The starting design was a 72-residue minibinder of three helices, set against a mostly loop-built surface of sulfide dehydrogenase from Gammaproteobacteria.

Target sequence: MRMIFTLAACAGLMSGPILADELFNQGKDVFQQLAQPSCSICHTLNDAGSSGEIGPKLDDLKPTAEQVANAVTGGVGIMPAFEETLSAEQIKAVAHYVSTASRQ

Starting binder: SEEERLAYKRRQIPILGRVMPRTLRRRGLSPEEFKAFLREFARKLRKQARKEPELAADFNEVAREFDRLAAQ

Modelled complex:
């Protein structure tokens, strides 16, 4: 009977900082390239290299993820709603990105 | 690259021009509220044009359209 070495289980342990970076990176892509119109046209967020001042400067506002998700979903003031063009996953990602990046 | 970022922004500014009146109409605003938001947005677009002179023509074109809609 051959000994079969099962190199088990290390693949399941890749849920650490790399996954946190992935949600952040997904959110950055939504912010810079996937939202239509792009968030970067209206908002300043230093991490994104954006300089829009049509909307509030996000580095100053420091919104929570919940505040971002609500505003992106339903809109607020002159900010459009995105729920028809962004998935729930994309809204979650950009909410995580903006809340995290604005506090750096 | 910088040129690619600029080209991308130029494509996005007309999208803003199409999306904003549609978004404001969905809010159930009175006609006067709708016009007031468009005029405010046009002012902000002209301010942004001063900050990003390489995109000024694009921002100002949308601002003019919003002023036309607000004048109807």
């Amino acid at each position: 009977m051959r000994m079969i070495f099962t190199l088990a289980a290390c693949a399941g342990l890749m849920s650490g900082p790399i996954l946190a970076d992935e949600l952040f990176n997904q959110g950055k892509d939504v912010f810079q390239q996937l939202a239509q119109p792009s968030c970067s046209i209206c908002h300043t967020l230093n991490d994104a290299g954006s300089s829009g001042e049509i909307g509030p400067k996000l580095d100053d506002l420091k919104p929570t993820a919940e505040q971002v998700a609500n505003a992106v979903t339903g809109g607020v003031g002159i900010m459009p709603a995105f729920e028809e063009t962004l998935s729930a996953e994309q809204i979650k990602a950009v909410a995580h990105y903006v809340s995290t990046a604005s506090r750096q | 690259s910088e040129e690619e970022r600029l080209a991308y922004k130029r494509r996005q500014i007309p999208i803003l021009g199409r999306v904003m009146p549609r978004t404001l109409r969905r809010r159930g605003l009175s006609p006067e509220e709708f016009k007031a938001f468009l005029r405010e947005f046009a002012r902000k677009l002209r301010k942004q044009a001063r900050k990003e002179p390489e995109l000024a023509a694009d921002f100002n074109e949308v601002a003019r359209e919003f002023d036309r809609l607000a004048a109807q």

The binder's first helix ran from target Gln32, past target Pro37 and Ile41, to target Pro80 and Glu84. Its second helix covered target Ile54 and Ile78, and its third touched target Ile41 through Phe59. All structures here were modelled, and every effect on binding reflects a computed score rather than an experiment. Each step edited the template, meaning the best binder so far.

## Step 1: Val19Ala

Val19Ala scored below the template. The valine, in the first helix, had rested against target Pro37, which alanine hardly reached. Losing that nonpolar contact may explain the drop, and valine stayed.

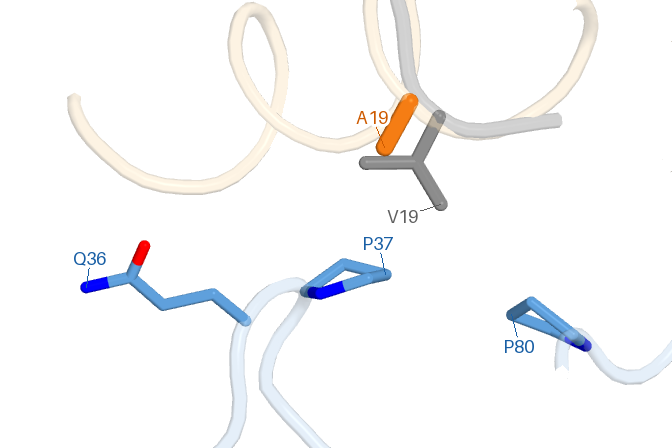
Val19Ala near target Gln36, Pro37 and Pro80, with the old side chain gray, the new one orange and target residues blue. Each close-up shows one of several predicted models, with close polar atoms joined by dashes; a bond that most other predictions lack is treated as absent in the text.

## Step 2: Lys44Tyr

Lys44Tyr, in the second helix, scored far below the template and was dropped. The lysine had lain against target Ile54 and Ile78, a reminder that its charged tip sits on a greasy, flexible stalk. The variant could not be placed reliably on the target, perhaps because a rigid ring fitted that space poorly.

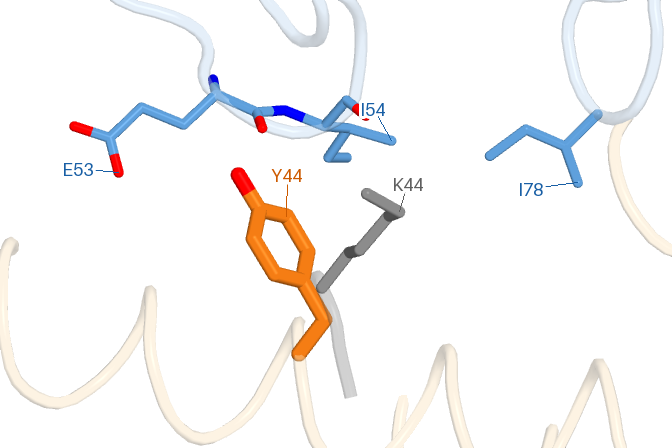
Lys44Tyr with target Glu53, Ile54 and Ile78.

## Step 3: Tyr8Gln

With Tyr8Gln, the design scored above the template and replaced it. Early in the first helix, tyrosine had hydrogen-bonded to the backbone of target Gln32 and leaned on target Ser38. Glutamine only grazed target Gln32 and Gln33, so the contacts did not explain the gain.

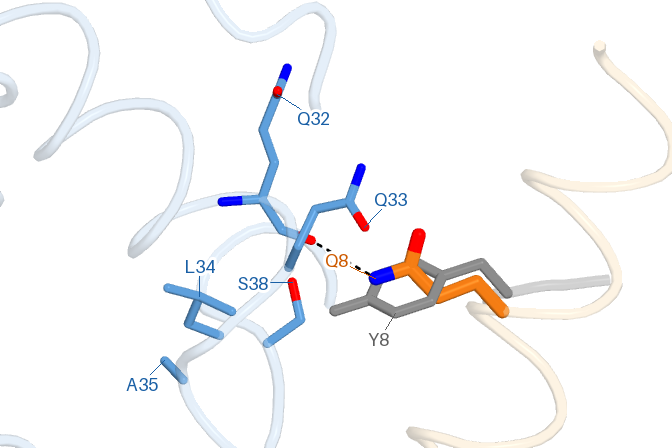
Tyr8Gln beside target Gln32, Gln33 and Ser38.

## Step 4: Gln12Ile

Gln12Ile was rejected after scoring far below the template. This first-helix glutamine had nestled among target Pro37, Ser38 and Ile41, hydrogen-bonding to the serine's backbone. Isoleucine's branched, nonpolar side chain cannot make that bond, a plausible reason why no convincing binding arrangement emerged.

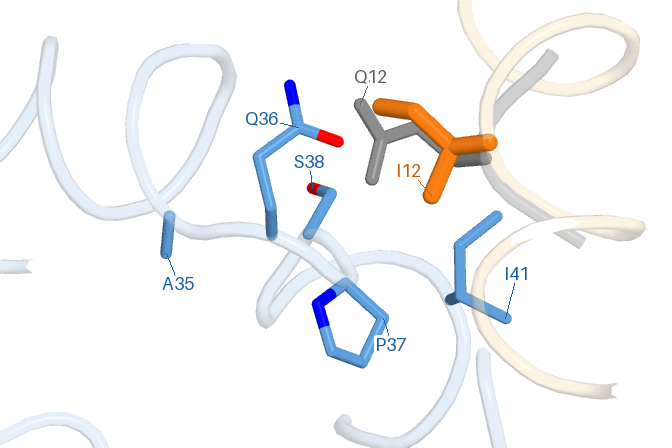
Gln12Ile among target Pro37, Ser38 and Ile41.

## Step 5: Phe37Thr and Gln48Phe

Together, the second-helix edits Phe37Thr and Gln48Phe scored far below the template, and neither was kept. Phe37 had covered target Gly77 and Ile78, while Gln48 had touched target Gly52 and Ile54 and hydrogen-bonded to the backbone of target Ser51 and Glu53. The variant's placement was uncertain, and the blame could not be divided between the lost ring and the lost amide.

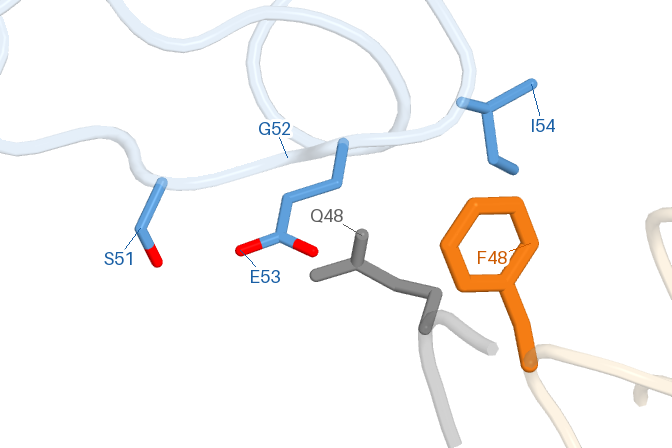
Gln48Phe at target Ser51, Gly52, Glu53 and Ile54.

## Step 6: Met20Thr

Met20Thr scored above the template and was carried forward. Methionine had reached from the first helix to target Pro80, whereas threonine just brushed target Ile78. A shorter side chain may have let this target loop sit more comfortably, though so faint a contact offered little evidence.

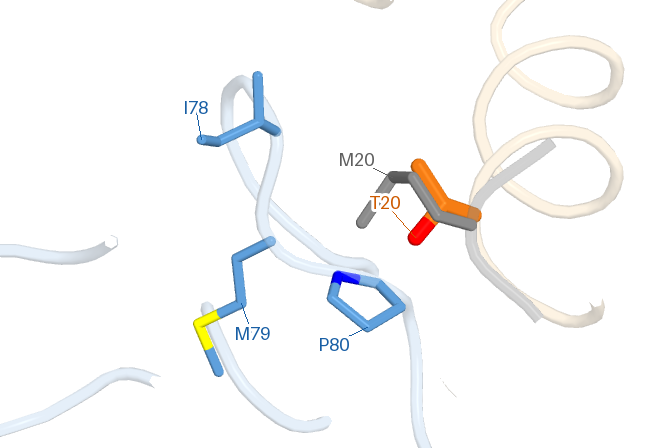
Met20Thr near target Ile78, Met79 and Pro80.

## Step 7: Lys9Leu

The Lys9Leu variant scored far below the template and was set aside. Lys9, in the first helix, had pressed against target Ile41, and with leucine no dependable complex was predicted. Leucine would ordinarily suit such a nonpolar neighbour, so lysine's reach or charge may have mattered.

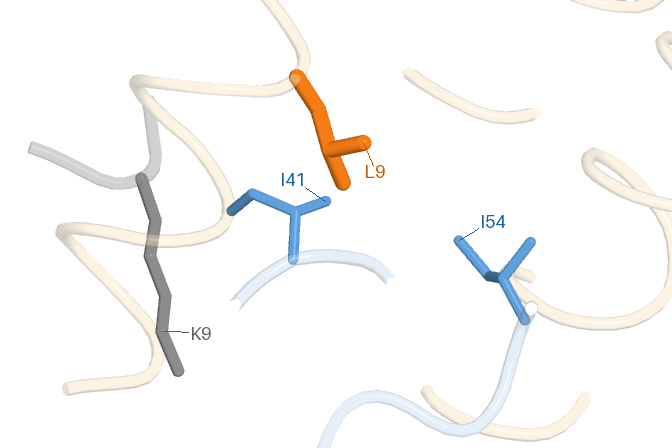
Lys9Leu laid onto the earlier design's pose, with target Ile41 and Ile54.

## Step 8: Gln8Phe

Gln8Phe scored above the template and became part of it. By this stage, the glutamine had been hydrogen-bonding to the backbone of target Gln32. Phenylalanine traded that bond for packing against target Gln33 and Ser38. A ring alone could not explain the gain, since glutamine had earlier outscored tyrosine, but a ring without the hydroxyl may have settled more favorably.

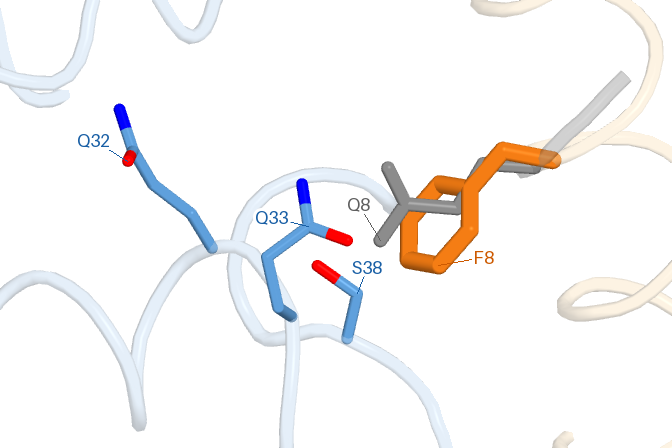
Gln8Phe beside target Gln32, Gln33 and Ser38.

## Step 9: Val19Ala

Tried on the updated template, Val19Ala scored far below it. Valine had now spanned target Pro37 and Pro80, and alanine kept only the latter. The smaller side chain probably left a gap between the proline rings, and valine was retained.

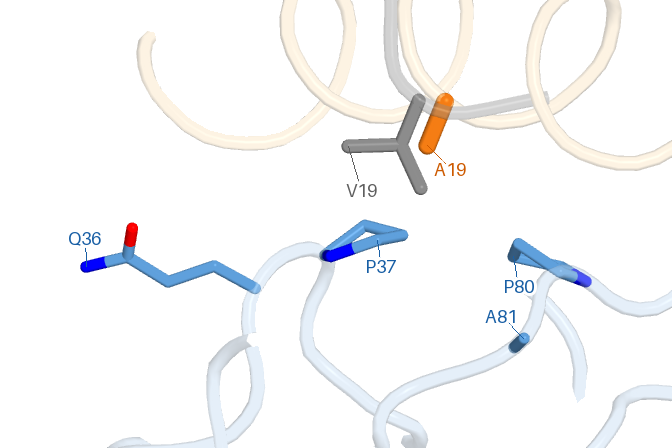
Val19Ala with target Gln36, Pro37, Pro80 and Ala81.

## Step 10: Arg27Ile

Arg27Ile scored far below the template and was discarded. From late in the first helix, arginine had lain along target Gly75 and Val76 and hydrogen-bonded to the backbone of target Gly77 and Met79. Isoleucine scarcely met target Gly77. Elsewhere, Phe8 gained contact with target Gln32 and Gln48 bonded to the backbone of target Ser51, but these apparently could not replace a long hydrogen-bond donor at this loop.

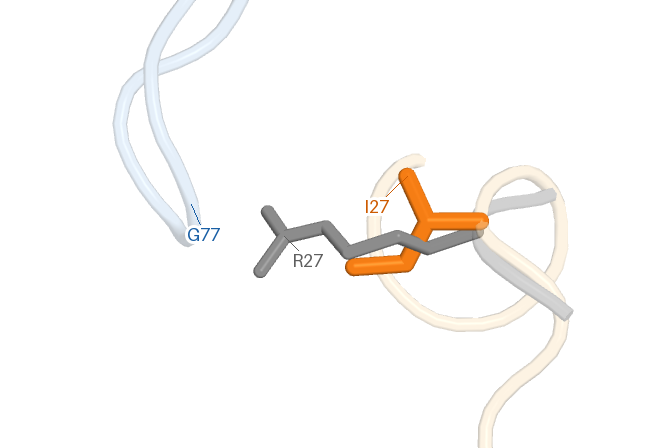
Arg27Ile near target Gly77, with the old binder laid onto the new pose.

## Step 11: Arg27Ile and Gln48Asp

Pairing Arg27Ile with Gln48Asp also scored far below the template, which stayed unchanged. Besides removing the arginine, this shortened a side chain that had touched target Ile54 and bonded to the backbone of target Glu53. No trustworthy placement resulted. Aspartate might be repelled by that glutamate, but Arg27Ile was already costly alone, so the effect of Gln48Asp remained unclear.

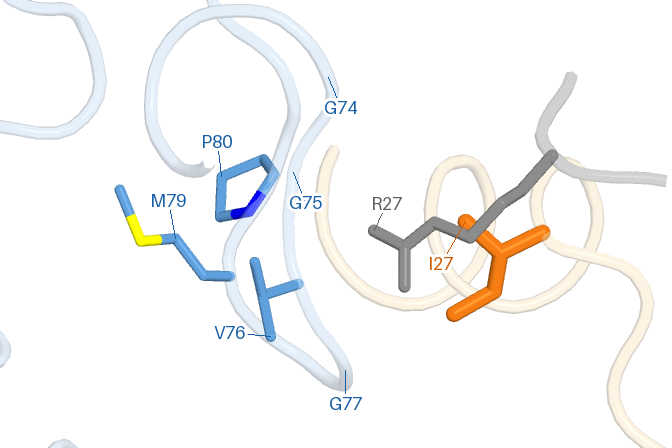
Arg27Ile with target Gly75, Val76, Gly77 and Met79.

## Step 12: Val19Ala and Phe66Ala

Val19Ala combined with Phe66Ala scored above the template, and both edits were kept. Ala19 again held target Pro80 without target Pro37, while position 66, in the third helix, had no stable target contact before or after. Leu16 gained target Pro80, and Thr20 now packed against target Ile78 and hydrogen-bonded to its backbone. Meanwhile Ile13 left target Ile41, Phe41 left target Ile54, and Arg27 lost its bond to target Met79.

Val19Ala alone had scored far below this same template, so Phe66Ala made the difference, at least alongside Ala19. Removing a bulky ring away from the interface may have let the helices resettle on the target.

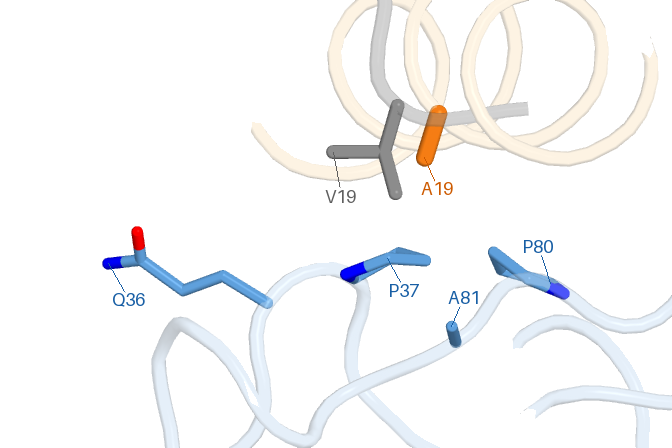
Val19Ala among target Gln36, Pro37, Pro80 and Ala81.

## Step 13: Arg22Ala

Arg22Ala scored about level with the template and was not adopted. Neither side chain at this first-helix position engaged the target consistently, which fitted the lack of change.

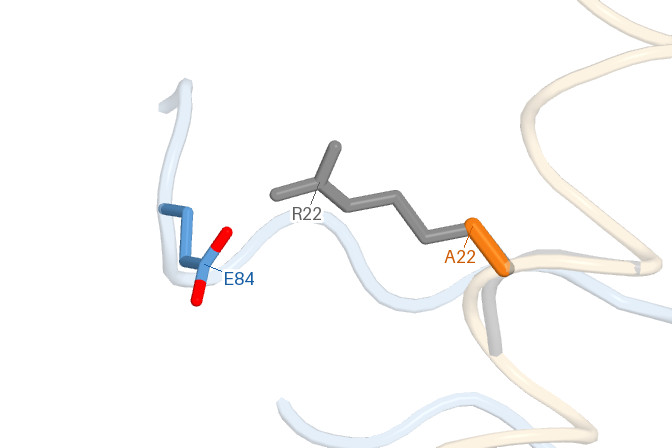
Arg22Ala shown with target Glu84.

## Step 14: Glu40Leu

Glu40Leu left the score essentially unchanged, so glutamate stayed. On the second helix, leucine turned a glancing touch of target Ile78 into fuller packing. Other binder residues already surrounded that isoleucine, so more cover may have had little to add.

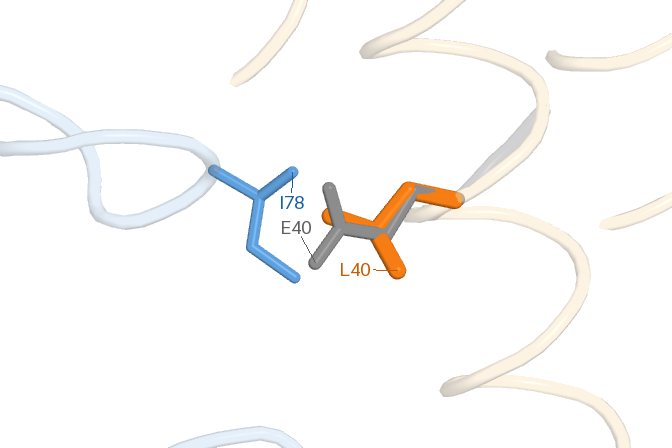
Glu40Leu beside target Ile78.

## Step 15: Phe37Tyr

Phe37Tyr scored roughly on a par with the template and was not carried forward. Either ring lay against target Gly77 and Ile78, and the added hydroxyl seemed neither to help nor to interfere.

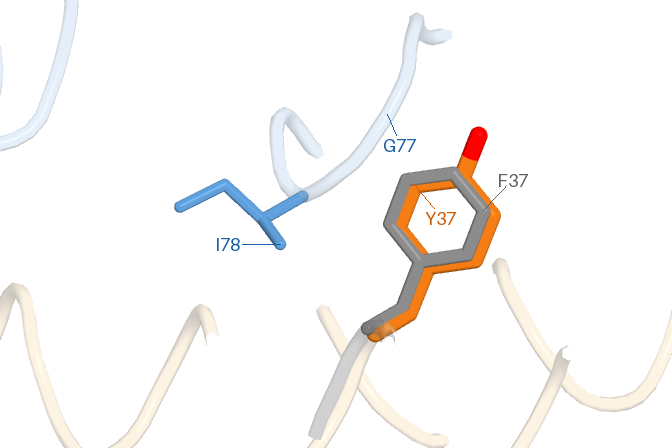
Phe37Tyr at target Gly77 and Ile78.

## Step 16: Phe37Lys

With Phe37Lys, the score again roughly matched the template's, and phenylalanine remained. Lysine only skimmed target Gly77 and Ile78, but Glu40 moved against target Ile78 and Arg27 gained a bond to the backbone of target Gly75, possibly compensating. This tolerance hinted that Gln48Phe had been the costlier edit in step 5, though neither edit there was tested alone.

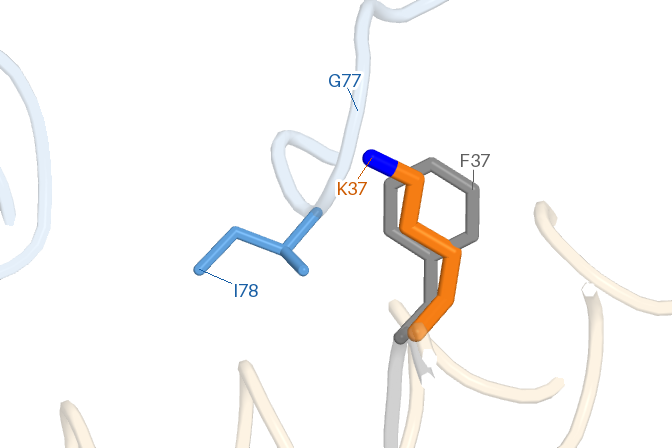
Phe37Lys at target Gly77 and Ile78.

## The final design and what the target favored

The best design came from step 12 and scored far above the start, with a confidently predicted interface. Its net edits were Tyr8Phe, Val19Ala, Met20Thr and Phe66Ala.

Final binder: SEEERLAFKRRQIPILGRATPRTLRRRGLSPEEFKAFLREFARKLRKQARKEPELAADFNEVAREADRLAAQ

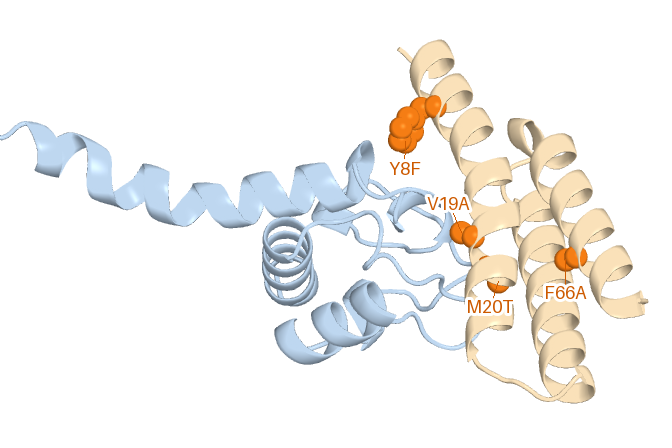
The final complex, with the target pale blue, the binder pale orange and side chains that differ from the start as orange spheres.

The predictions favored a binder that covered the target's prolines and isoleucines while hydrogen-bonding to the backbone of its loops. The best-supported polar anchors were Gln12, at target Ser38, and Arg27, at target Gly77. Gln48, at target Glu53, probably belonged with them, although it was never edited alone. Long, flexible lysines were preferred at position 9, against target Ile41, and position 44, against target Ile54 and Ile78. Packing by Ile15, Leu16, Phe41 and Phe59 went untested, as did the salt bridges from Arg26 to target Glu84 and from Lys51 to target Glu53.

The scores also favored phenylalanine at binder position 8 and the small, polar threonine at 20, while positions 22, 37 and 40 tolerated the single edits tried. Alanine at 19 was favored only together with alanine at 66. Above all, the predictions argued against swapping the long polar side chains at 9, 12, 27 and 44 for branched nonpolar or aromatic ones, even where the neighbouring target surface looked greasy.